# Tuning an antibody Fv against a biotin carboxyl carrier protein

The target, biotin carboxyl carrier protein from *Pectinatus*: MRKNIYWIVLLCMMMVIGIYQQASAQSVINEKTILSGKVSWTIQPGIMVKQGSALVNIATLTGEITACRASADGIVQEVLVHPGDNIGNGQIVVKIIRE

The starting antibody Fv: VH: QVQLVESGGGLVKPGGSLRLSCAASGFTFSDFPMNWVRQAPGKGLEWVGRIKSKADGYTTDHAAPVKGRFAISRDDSENTLYLQMNSLKTEDTAVYYCTTYLLETDSGELEEKDVWGQGTMVTVSS VL: DIQMTQSPSSLSASVGDRVTITCRAGQSVNSLLNWYQQKPGKAPKLLIYAADTLFSGVPSRFSGSGSGTDFTLTISSLQREDFATYYCQQSKSLYSFGGGTKVEIK

Co-folded model of the target and the binder:
């Protein structure tokens, strides 16, 4: 009975260590806008994205255009801008956690 | 110099047909969607329809009053936009404009241009 | 498809007056609202897009405000060249124009 408990604890610790190592290998990517403009839409934090997914759109004469796309697969950690904000080319607008 | 020139307007009887053309110059025509907008004499502006660029599959959209009667097409090799108008009604009497909005990127800044032709008059009357 | 109601349909004003024109959308267009100026016998010219963004080359006396369904074009000090008809246009769902506001000399 006591050996079974140690084996269960060891398995749980190995699973926790594996989860920790996987999490510590993740990196935060600062996603920059490639266009200046007025923000018309942003992605929400916590959304899973793939490379090329739209993160921030800006307003144009005909509606909107995507100014920032995810550079890698990941999860949106933080959105630094809001609809109505003016953003400049090269400004960091979203942070994602790389998968 | 960016330019749009409409042609093909004239007098036509109700139930008739007419084809308008819009010649484009001074920009890469195939890259941009094109619109038709009309204005009845002494009245306001009315959007008629749009055709998307080659990259967006040349899809078209029309305003409700003209849907099923008007067809928009384009010939990118001739830099020309068309409006085929069928089953014409007296309420279709208007000046017809072709228009587009040009987008260019310069160092991460959008450069936008509002481009309109001078219009061509269509009169639908008995 | 989205109904655009513009008011007033006409107004009379003097040079130097502040002019306010309103536009109401039948449903939210967010900030995707443009303003045009048209003089007799000429094609319309864009003044403002995205509700409040001044188009290149447009004088700073023009300003726009609003979001959702209610929008305003303001001319802070009317000039002689500003006597024209003004149209709002939504770009959220296809396109539609307001009925226009004619600004005339008092």
């Amino acid at each position: 009975m006591r050996k079974n408990i140690y084996w269960i604890v060891l398995l749980c610790m190995m699973m926790v260590i594996g989860i920790y190592q996987q999490a510590s290998a993740q990196s935060v990517i600062n996603e920059k806008t490639i266009l200046s403009g007025k923000v018309s839409w942003t992605i929400q934090p916590g959304i899973m994205v793939k490379q090329g997914s739209a993160l921030v759109n800006i307003a144009t004469l005909t509606g909107e255009i995507t100014a920032c796309r995810a550079s890698a697969d990941g999860i949106v950690q933080e959105v630094l801008v809001h609809p109505g904000d003016n953003i400049g080319n090269g400004q960091i607008v979203v942070k994602i956690i790389r998968e | 110099q960016v330019q749009l020139v409409e042609s093909g307007g004239g007098l036509v009887k109700p139930g008739g047909s007419l084809r308008l053309s819009c010649a484009a110059s001074g920009f890469t025509f195939s890259d941009f969607p094109m619109n038709w907008v009309r204005q009845a004499p002494g009245k306001g502006l009315e959007w008629v329809g749009r055709i998307k660029s080659k990259a967006d599959g040349y899809t078209t959209d029309h305003a409700a009053p003209v849907k099923g009667r008007f067809a928009i097409s384009r010939d990118d090799s001739e830099n020309t936009l068309y409006l085929q108008m069928n089953s014409l009604k007296t309420e279709d009497t208007a000046v017809y404009y072709c228009t587009t909005y040009l987008l260019e990127t310069d160092s991460g800044e959008l450069e936008e241009k509002d481009v309109w032709g001078q219009g061509t008059m269509v009169t639908v009357s008995s | 498809d989205i109904q655009m109601t513009q008011s007033p349909s006409s107004l009379s004003a003097s040079v130097g007056d502040r002019v306010t024109i309103t536009c109401r959308a039948g449903q939210s267009v967010n900030s995707l609202l443009n303003w045009y100026q048209q003089k007799p016998g000429k094609a319309p010219k864009l003044l403002i897009y995205a509700a409040d963004t001044l188009f290149s080359g447009v004088p700073s006396r023009f300003s726009g405000s609003g979001s959702g369904t209610d929008f305003t074009l303001t001319i802070s000090s009317l000039q002689r060249e500003d006597f024209a008809t003004y149209y709002c246009q939504q770009s959220k769902s296809l396109y539609s124009f307001g009925g226009g506001t004619k600004v005339e000399i008092k």

Residues are numbered sequentially along each chain, not by an antibody scheme. Every structure and outcome here comes from a model, so each is a plausible prediction that no experiment has checked.

The site combines target strands, including K38–S40 and I58–A59, with neighbouring loops, chiefly I34–S36 and T60–G63. Target L61 lies among heavy-chain Y101 and E112 and light-chain L46 and Y49, while heavy-chain E112 and light-chain N34 hydrogen-bond to its backbone. On one side, CDR-H3 sets heavy-chain L110 against target L35 and I58, and forms hydrogen bonds with target S36 and N89. On the other, light-chain L32 rests on target A59 and G63, and CDR-L2 holds target K38 through a backbone hydrogen bond from light-chain A50 and a salt bridge from light-chain D52.

Each design mutates the running best, initially the starting Fv, and is compared with it.

## 1. Light-chain T53I and Y95H

Light-chain T53, in CDR-L2, only grazes target K38, and light-chain Y95, in CDR-L3, only grazes target T62. With T53I and Y95H together, predicted affinity is essentially unchanged, and neither is kept. The isoleucine lies against K38, but the histidine finds no lasting contact and light-chain A50 loses its hydrogen bond to K38. Gains and losses may simply cancel.

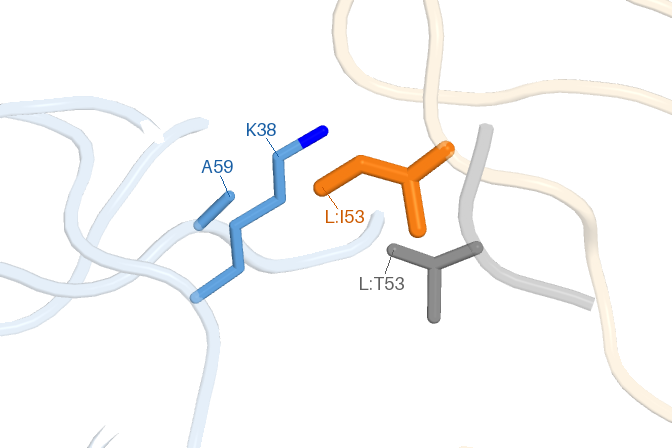
Light-chain T53I beside target K38 and A59, with the old side chain gray, the new one orange and target residues blue. The close-ups each come from a single predicted structure, whose polar contacts are dashed; the text counts only contacts that most of the models share.

## 2. Heavy-chain S107Q

Heavy-chain S107, in CDR-H3, hydrogen-bonds through its backbone to target N89. S107Q scores level with the running best and is set aside. Glutamine makes the same bond, as one might expect when the side chain takes no part in it.

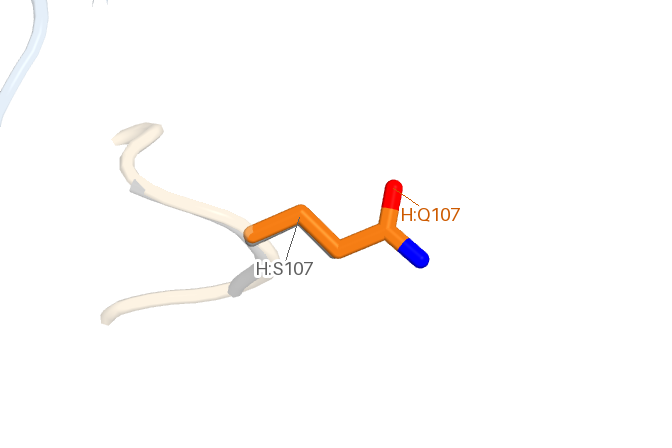
Heavy-chain S107Q, with no target residue close enough to be drawn.

## 3. Light-chain A50E

Light-chain A50 makes a backbone hydrogen bond to target K38, and A50E puts an acid near that lysine. Computed binding goes down, so alanine stays. The model cannot place this complex with confidence, which leaves no contacts to interpret. Perhaps glutamate is too large here, or is repelled by light-chain D52, which already pairs with the lysine.

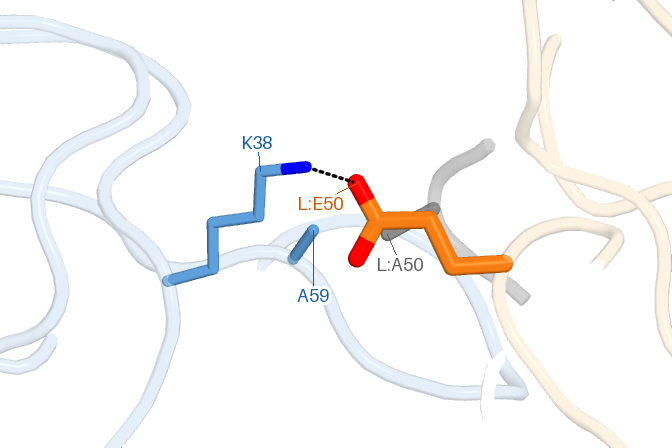
Light-chain A50E with target K38 and A59.

## 4. Heavy-chain Y101F and light-chain D52F

Heavy-chain Y101, in CDR-H3, rests against target L61 and T62, while light-chain D52 forms the salt bridge to target K38. Changing both to phenylalanine gives a poorer predicted binder, which is dropped. Its binding geometry is uncertain. Phenylalanine cannot form a salt bridge, making D52F a natural suspect, but the missing tyrosine hydroxyl could also matter, and this pair does not separate the two.

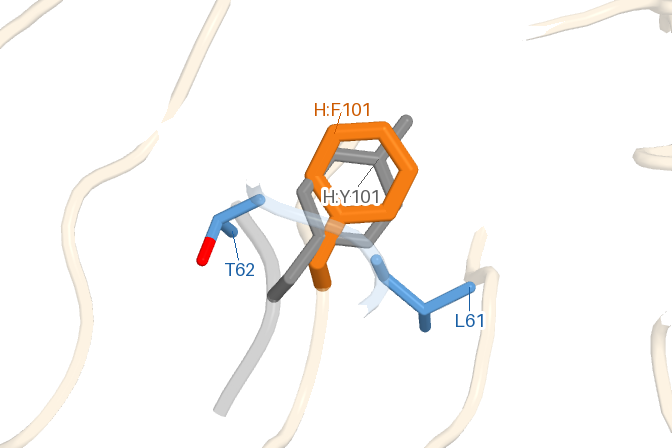
Heavy-chain Y101F with target L61 and T62.

## 5. Heavy-chain L110G

Heavy-chain L110 covers target L35 and I58, and L110G removes its side chain altogether. The mutation is expected to reduce affinity and is not kept. No reliable arrangement of the complex emerges. Glycine probably leaves a hydrophobic patch uncovered, and may also loosen CDR-H3.

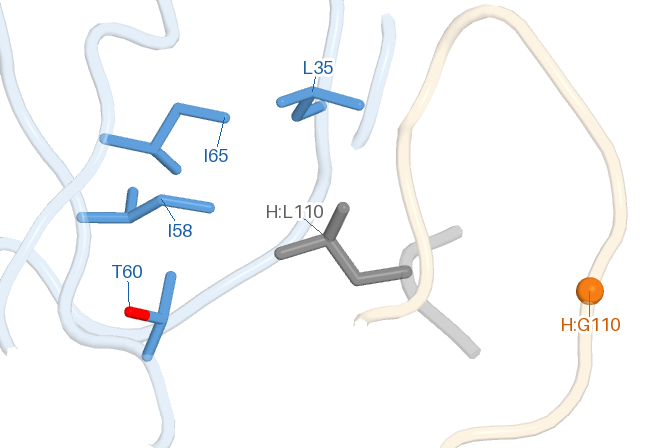
Heavy-chain L110G laid onto the earlier design's pose, with target L35, I58, T60 and I65.

## 6. Light-chain S91T

Light-chain S91, in CDR-L3, lies at the fringe of target L61, T62 and G63. With S91T, predicted affinity increases, and this design becomes the running best. The threonine settles against T62. Its extra methyl group likely fills a small gap while the hydroxyl is preserved.

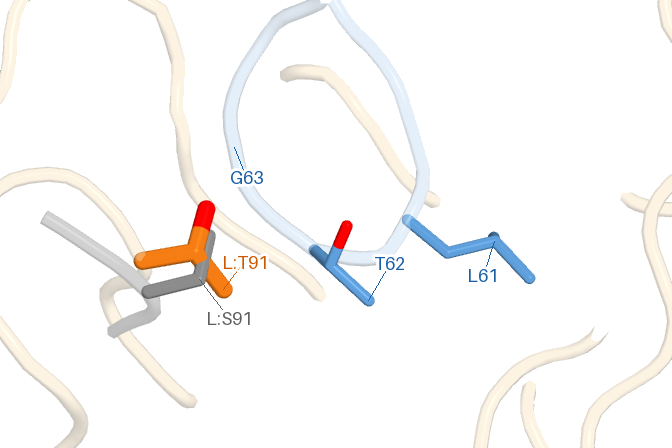
Light-chain S91T with target L61, T62 and G63.

## 7. Heavy-chain S107H

In the running best, heavy-chain S107 makes only marginal contact with target N89. S107H leaves computed binding about where it was, so serine stays. The backbone hydrogen bond to N89 reappears, without evident benefit. Serine, glutamine and histidine all fare alike, suggesting that this side chain has little to do with the target.

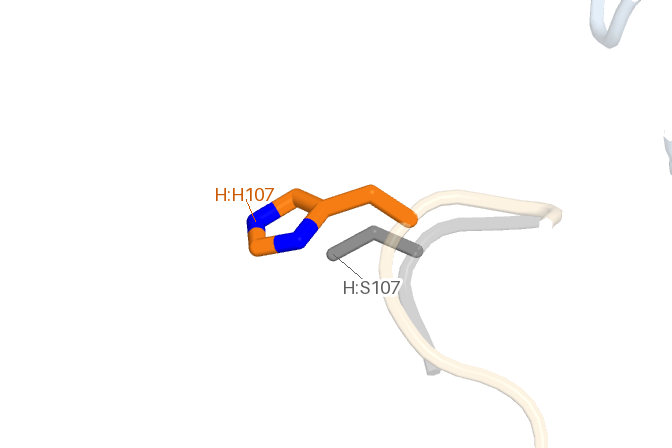
Heavy-chain S107H, with no target residue near enough to appear.

## 8. Light-chain S31M

Light-chain S31, in CDR-L1, just brushes target K38. S31M scores above the running best and takes its place. Methionine stretches across target K38, V39, S40, A59 and P83. A long, flexible, nonpolar side chain seems well suited to this surface, where it can lie along the lysine's aliphatic stem and reach a proline ring that serine cannot.

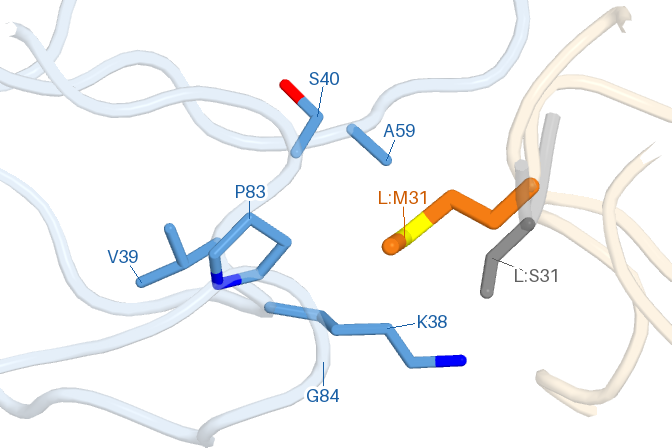
Light-chain S31M with target K38, V39, S40, A59, P83 and G84.

## 9. Heavy-chain L103V

Heavy-chain L103, in CDR-H3, skims target T60, T62 and I65. L103V makes no clear difference to predicted affinity and is not carried forward. The shorter valine has no persistent contact with the target, and light-chain M31 and L32 both slip off target A59. Those contacts apparently contribute little.

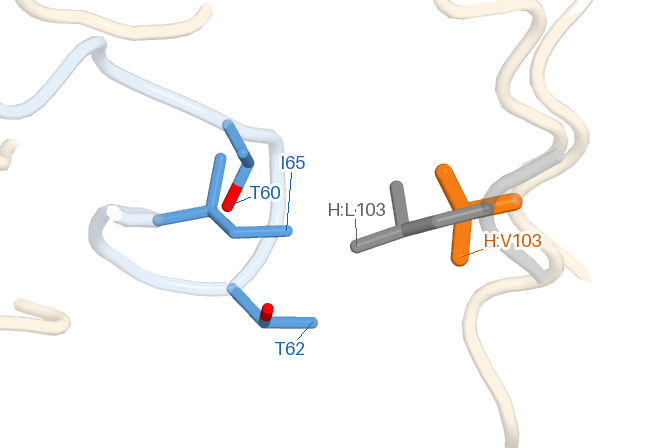
Heavy-chain L103V with target T60, T62 and I65.

## 10. Heavy-chain G108N and L110D

Heavy-chain G108 pairs backbone to backbone with target S36, and heavy-chain L110 now lies against target L35 and I65. Combining G108N with L110D gives a far poorer predicted binder, and both are discarded.

Neither new residue holds on to the target, and the disruption spreads along CDR-H3. Heavy-chain S107 and E109 lose hydrogen bonds to target N89 and S36, and heavy-chain E112 leaves target T60. Light-chain A50 gains some packing against target K38. A charge on a hydrophobic patch should be costly, and the loop may need glycine's backbone freedom at 108, but the blame cannot be divided.

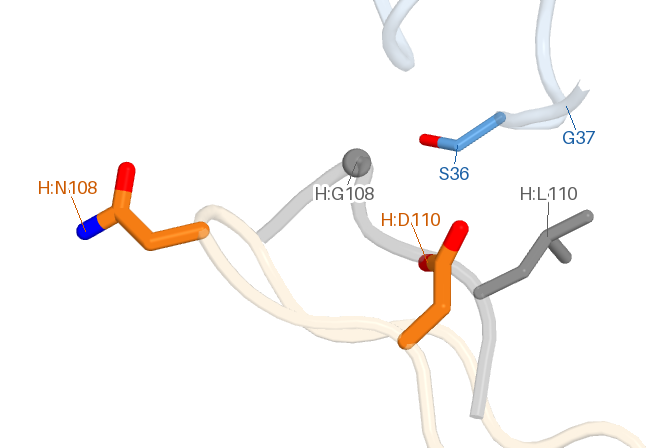
Heavy-chain G108N and L110D near target S36 and G37, with the old binder laid onto the new pose.

## 11. Heavy-chain L110V

L110V keeps the position hydrophobic but shortens the heavy-chain side chain that spans target L35 and I65. Predicted affinity decreases, so leucine stays. Valine still meets L35 but no longer reaches I65. Further away, light-chain M31 loses target V39 and A59, and light-chain A50 loses its hydrogen bond to target K38. Taken with the glycine and aspartate designs, this suggests that the patch needs reach as well as nonpolar character.

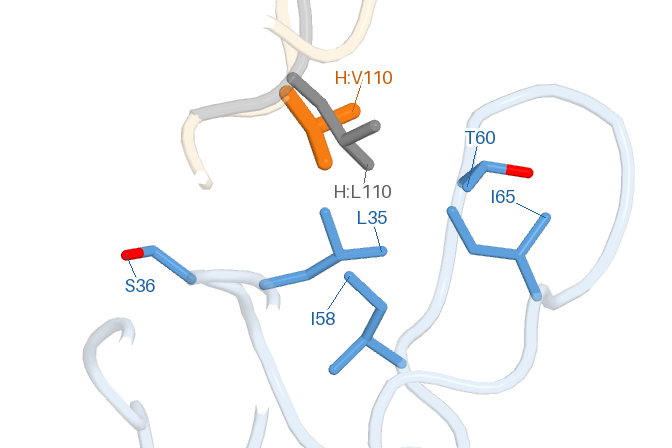
Heavy-chain L110V with target L35, S36, I58, T60 and I65.

## 12. Heavy-chain T105W

Heavy-chain T105, in CDR-H3, touches target L35 at the same patch. T105W scores below the running best and is dropped. Tryptophan contacts both L35 and I65, and heavy-chain G108 gains a backbone hydrogen bond to target S36. However, heavy-chain L110 loses L35, heavy-chain S107 loses its bond to target N89, and light-chain M31 loses target A59. The large ring seems to compete with L110 for the same surface.

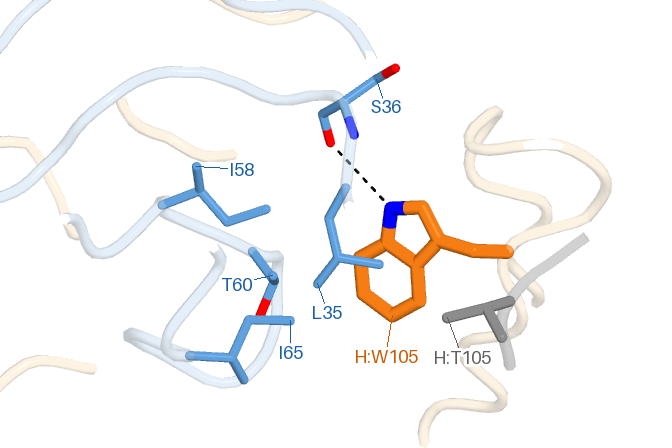
Heavy-chain T105W with target L35, S36, I58, T60 and I65.

## 13. Light-chain L32F

Light-chain L32, in CDR-L1, sits against target A59, G63 and E64. With L32F, computed binding goes up sharply, making this the new running best. The ring keeps G63 and E64 and exchanges A59 for target S40. Heavy-chain L110 regains target I58, while light-chain M31 gives up target V39 and A59. Glycine leaves its backbone exposed, and a flat aromatic face plausibly covers G63 better than a branched leucine does, although the contacts alone do not explain so large a gain.

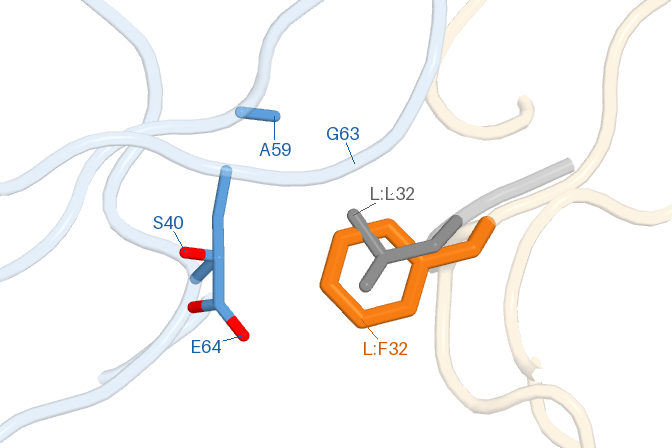
Light-chain L32F with target S40, A59, G63 and E64.

## 14. Heavy-chain P33T and light-chain N34L

Heavy-chain P33, in CDR-H1, has no regular contact with the target, whereas light-chain N34 hydrogen-bonds to the backbone of target L61. P33T and N34L together are expected to enhance affinity, and both enter the running best.

The new threonine also stays clear of the target. The leucine gives up the hydrogen bond and only brushes L61, while light-chain T91 gains a hydrogen bond to the backbone of target T62. A subtle reseating of the loops could be responsible, but neither mutation can be credited alone.

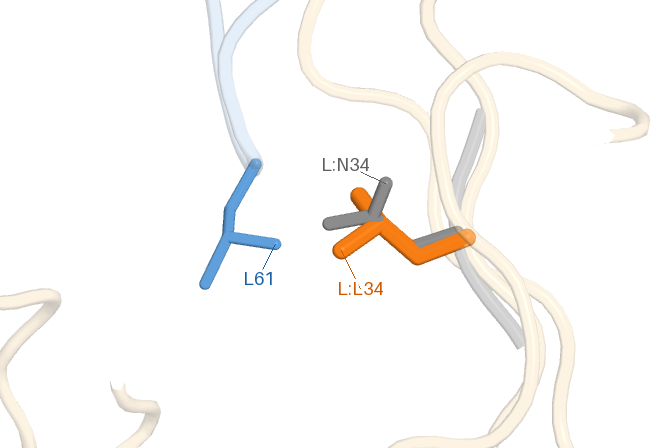
Light-chain N34L with target L61.

## 15. Light-chain M31S and T91S

Light-chain M31 lies across target K38, S40 and P83, and light-chain T91 both contacts target T62 and hydrogen-bonds to its backbone. M31S and T91S restore the starting serines. This design is a poorer predicted binder, so M31 and T91 stay.

S91 preserves both interactions with T62, but S31 falls out of contact. Light-chain F32 also loses target S40 and light-chain A50 its bond to K38, though heavy-chain S107 recovers its bond to target N89. The pattern points toward the loss of methionine, without isolating it.

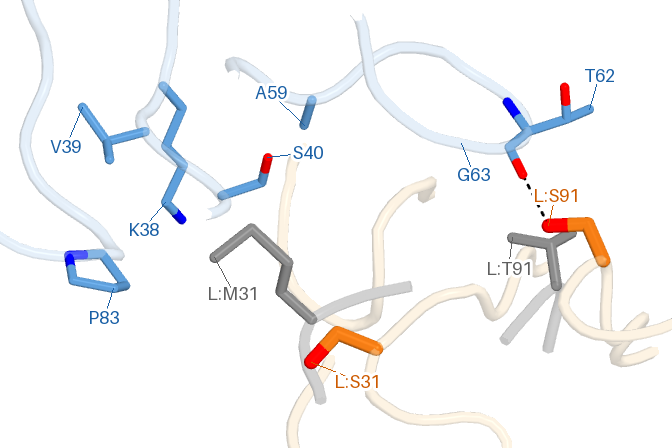
Light-chain M31S and T91S with target K38, V39, S40, A59, T62, G63 and P83.

## 16. Heavy-chain Y101W

Y101W enlarges the heavy-chain ring that rests on target L61 and T62. Computed binding goes down, and tyrosine is retained. Tryptophan touches the same residues, but light-chain Y95 loses the contact it has by now made with T62. The larger ring may crowd its neighbour. Tyrosine's hydroxyl could also matter, since both tryptophan and the earlier phenylalanine lack it.

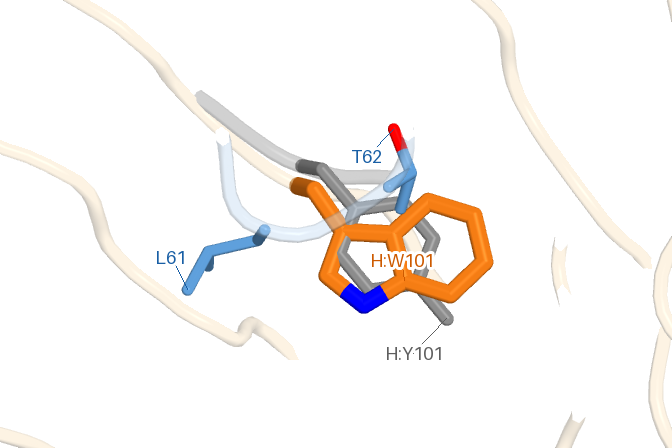
Heavy-chain Y101W with target L61 and T62.

## The best design

The best overall is design 14: VH: QVQLVESGGGLVKPGGSLRLSCAASGFTFSDFTMNWVRQAPGKGLEWVGRIKSKADGYTTDHAAPVKGRFAISRDDSENTLYLQMNSLKTEDTAVYYCTTYLLETDSGELEEKDVWGQGTMVTVSS VL: DIQMTQSPSSLSASVGDRVTITCRAGQSVNMFLLWYQQKPGKAPKLLIYAADTLFSGVPSRFSGSGSGTDFTLTISSLQREDFATYYCQQTKSLYSFGGGTKVEIK

It carries heavy-chain P33T and light-chain S31M, L32F, N34L and S91T. It is a far better predicted binder than the starting Fv, and its interface is modelled with confidence.

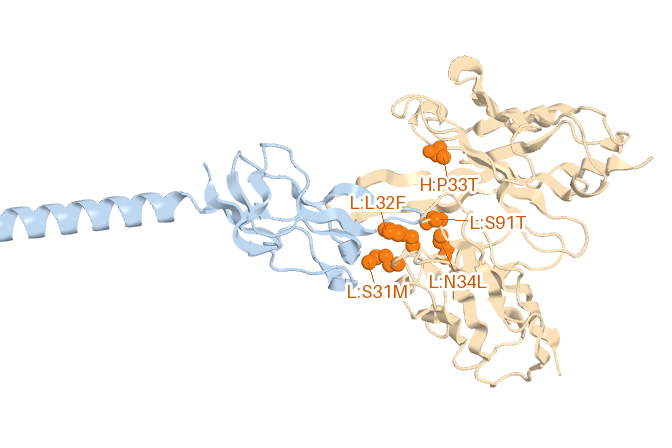
The whole final complex, with the target pale blue, the binder pale orange and side chains that differ from the start as orange spheres.

## What this target wants from a binder

The predictions favor a close fit around target L61 and T62. Heavy-chain Y101 and E112 and light-chain L46, Y49 and F55 surround L61, with E112 bonding to its backbone. Light-chain T91 and Y95 meet T62. Tyrosine is preferred over tryptophan at heavy-chain 101, and a small hydroxyl-bearing residue, threonine in particular, suits light-chain 91.

The clearest predicted gains come from covering more surface with CDR-L1: a long nonpolar side chain at light-chain 31 over target K38, S40 and P83, and an aromatic ring at light-chain 32 over target S40 and G63. Beside target K38, the models favor a small residue at light-chain 50 and support keeping the D52 salt bridge, though D52 is never changed alone.

The target's L35, I58 and I65 patch is best served by leucine at heavy-chain 110, with a modest residue at 105 and with G108 and E109 left to hydrogen-bond to target S36. Heavy-chain 103 and 107 appear tolerant. The predictions argue against shortening or charging heavy-chain 110, adding an acid at light-chain 50, and inserting bulky rings where they displace a neighbour's contacts.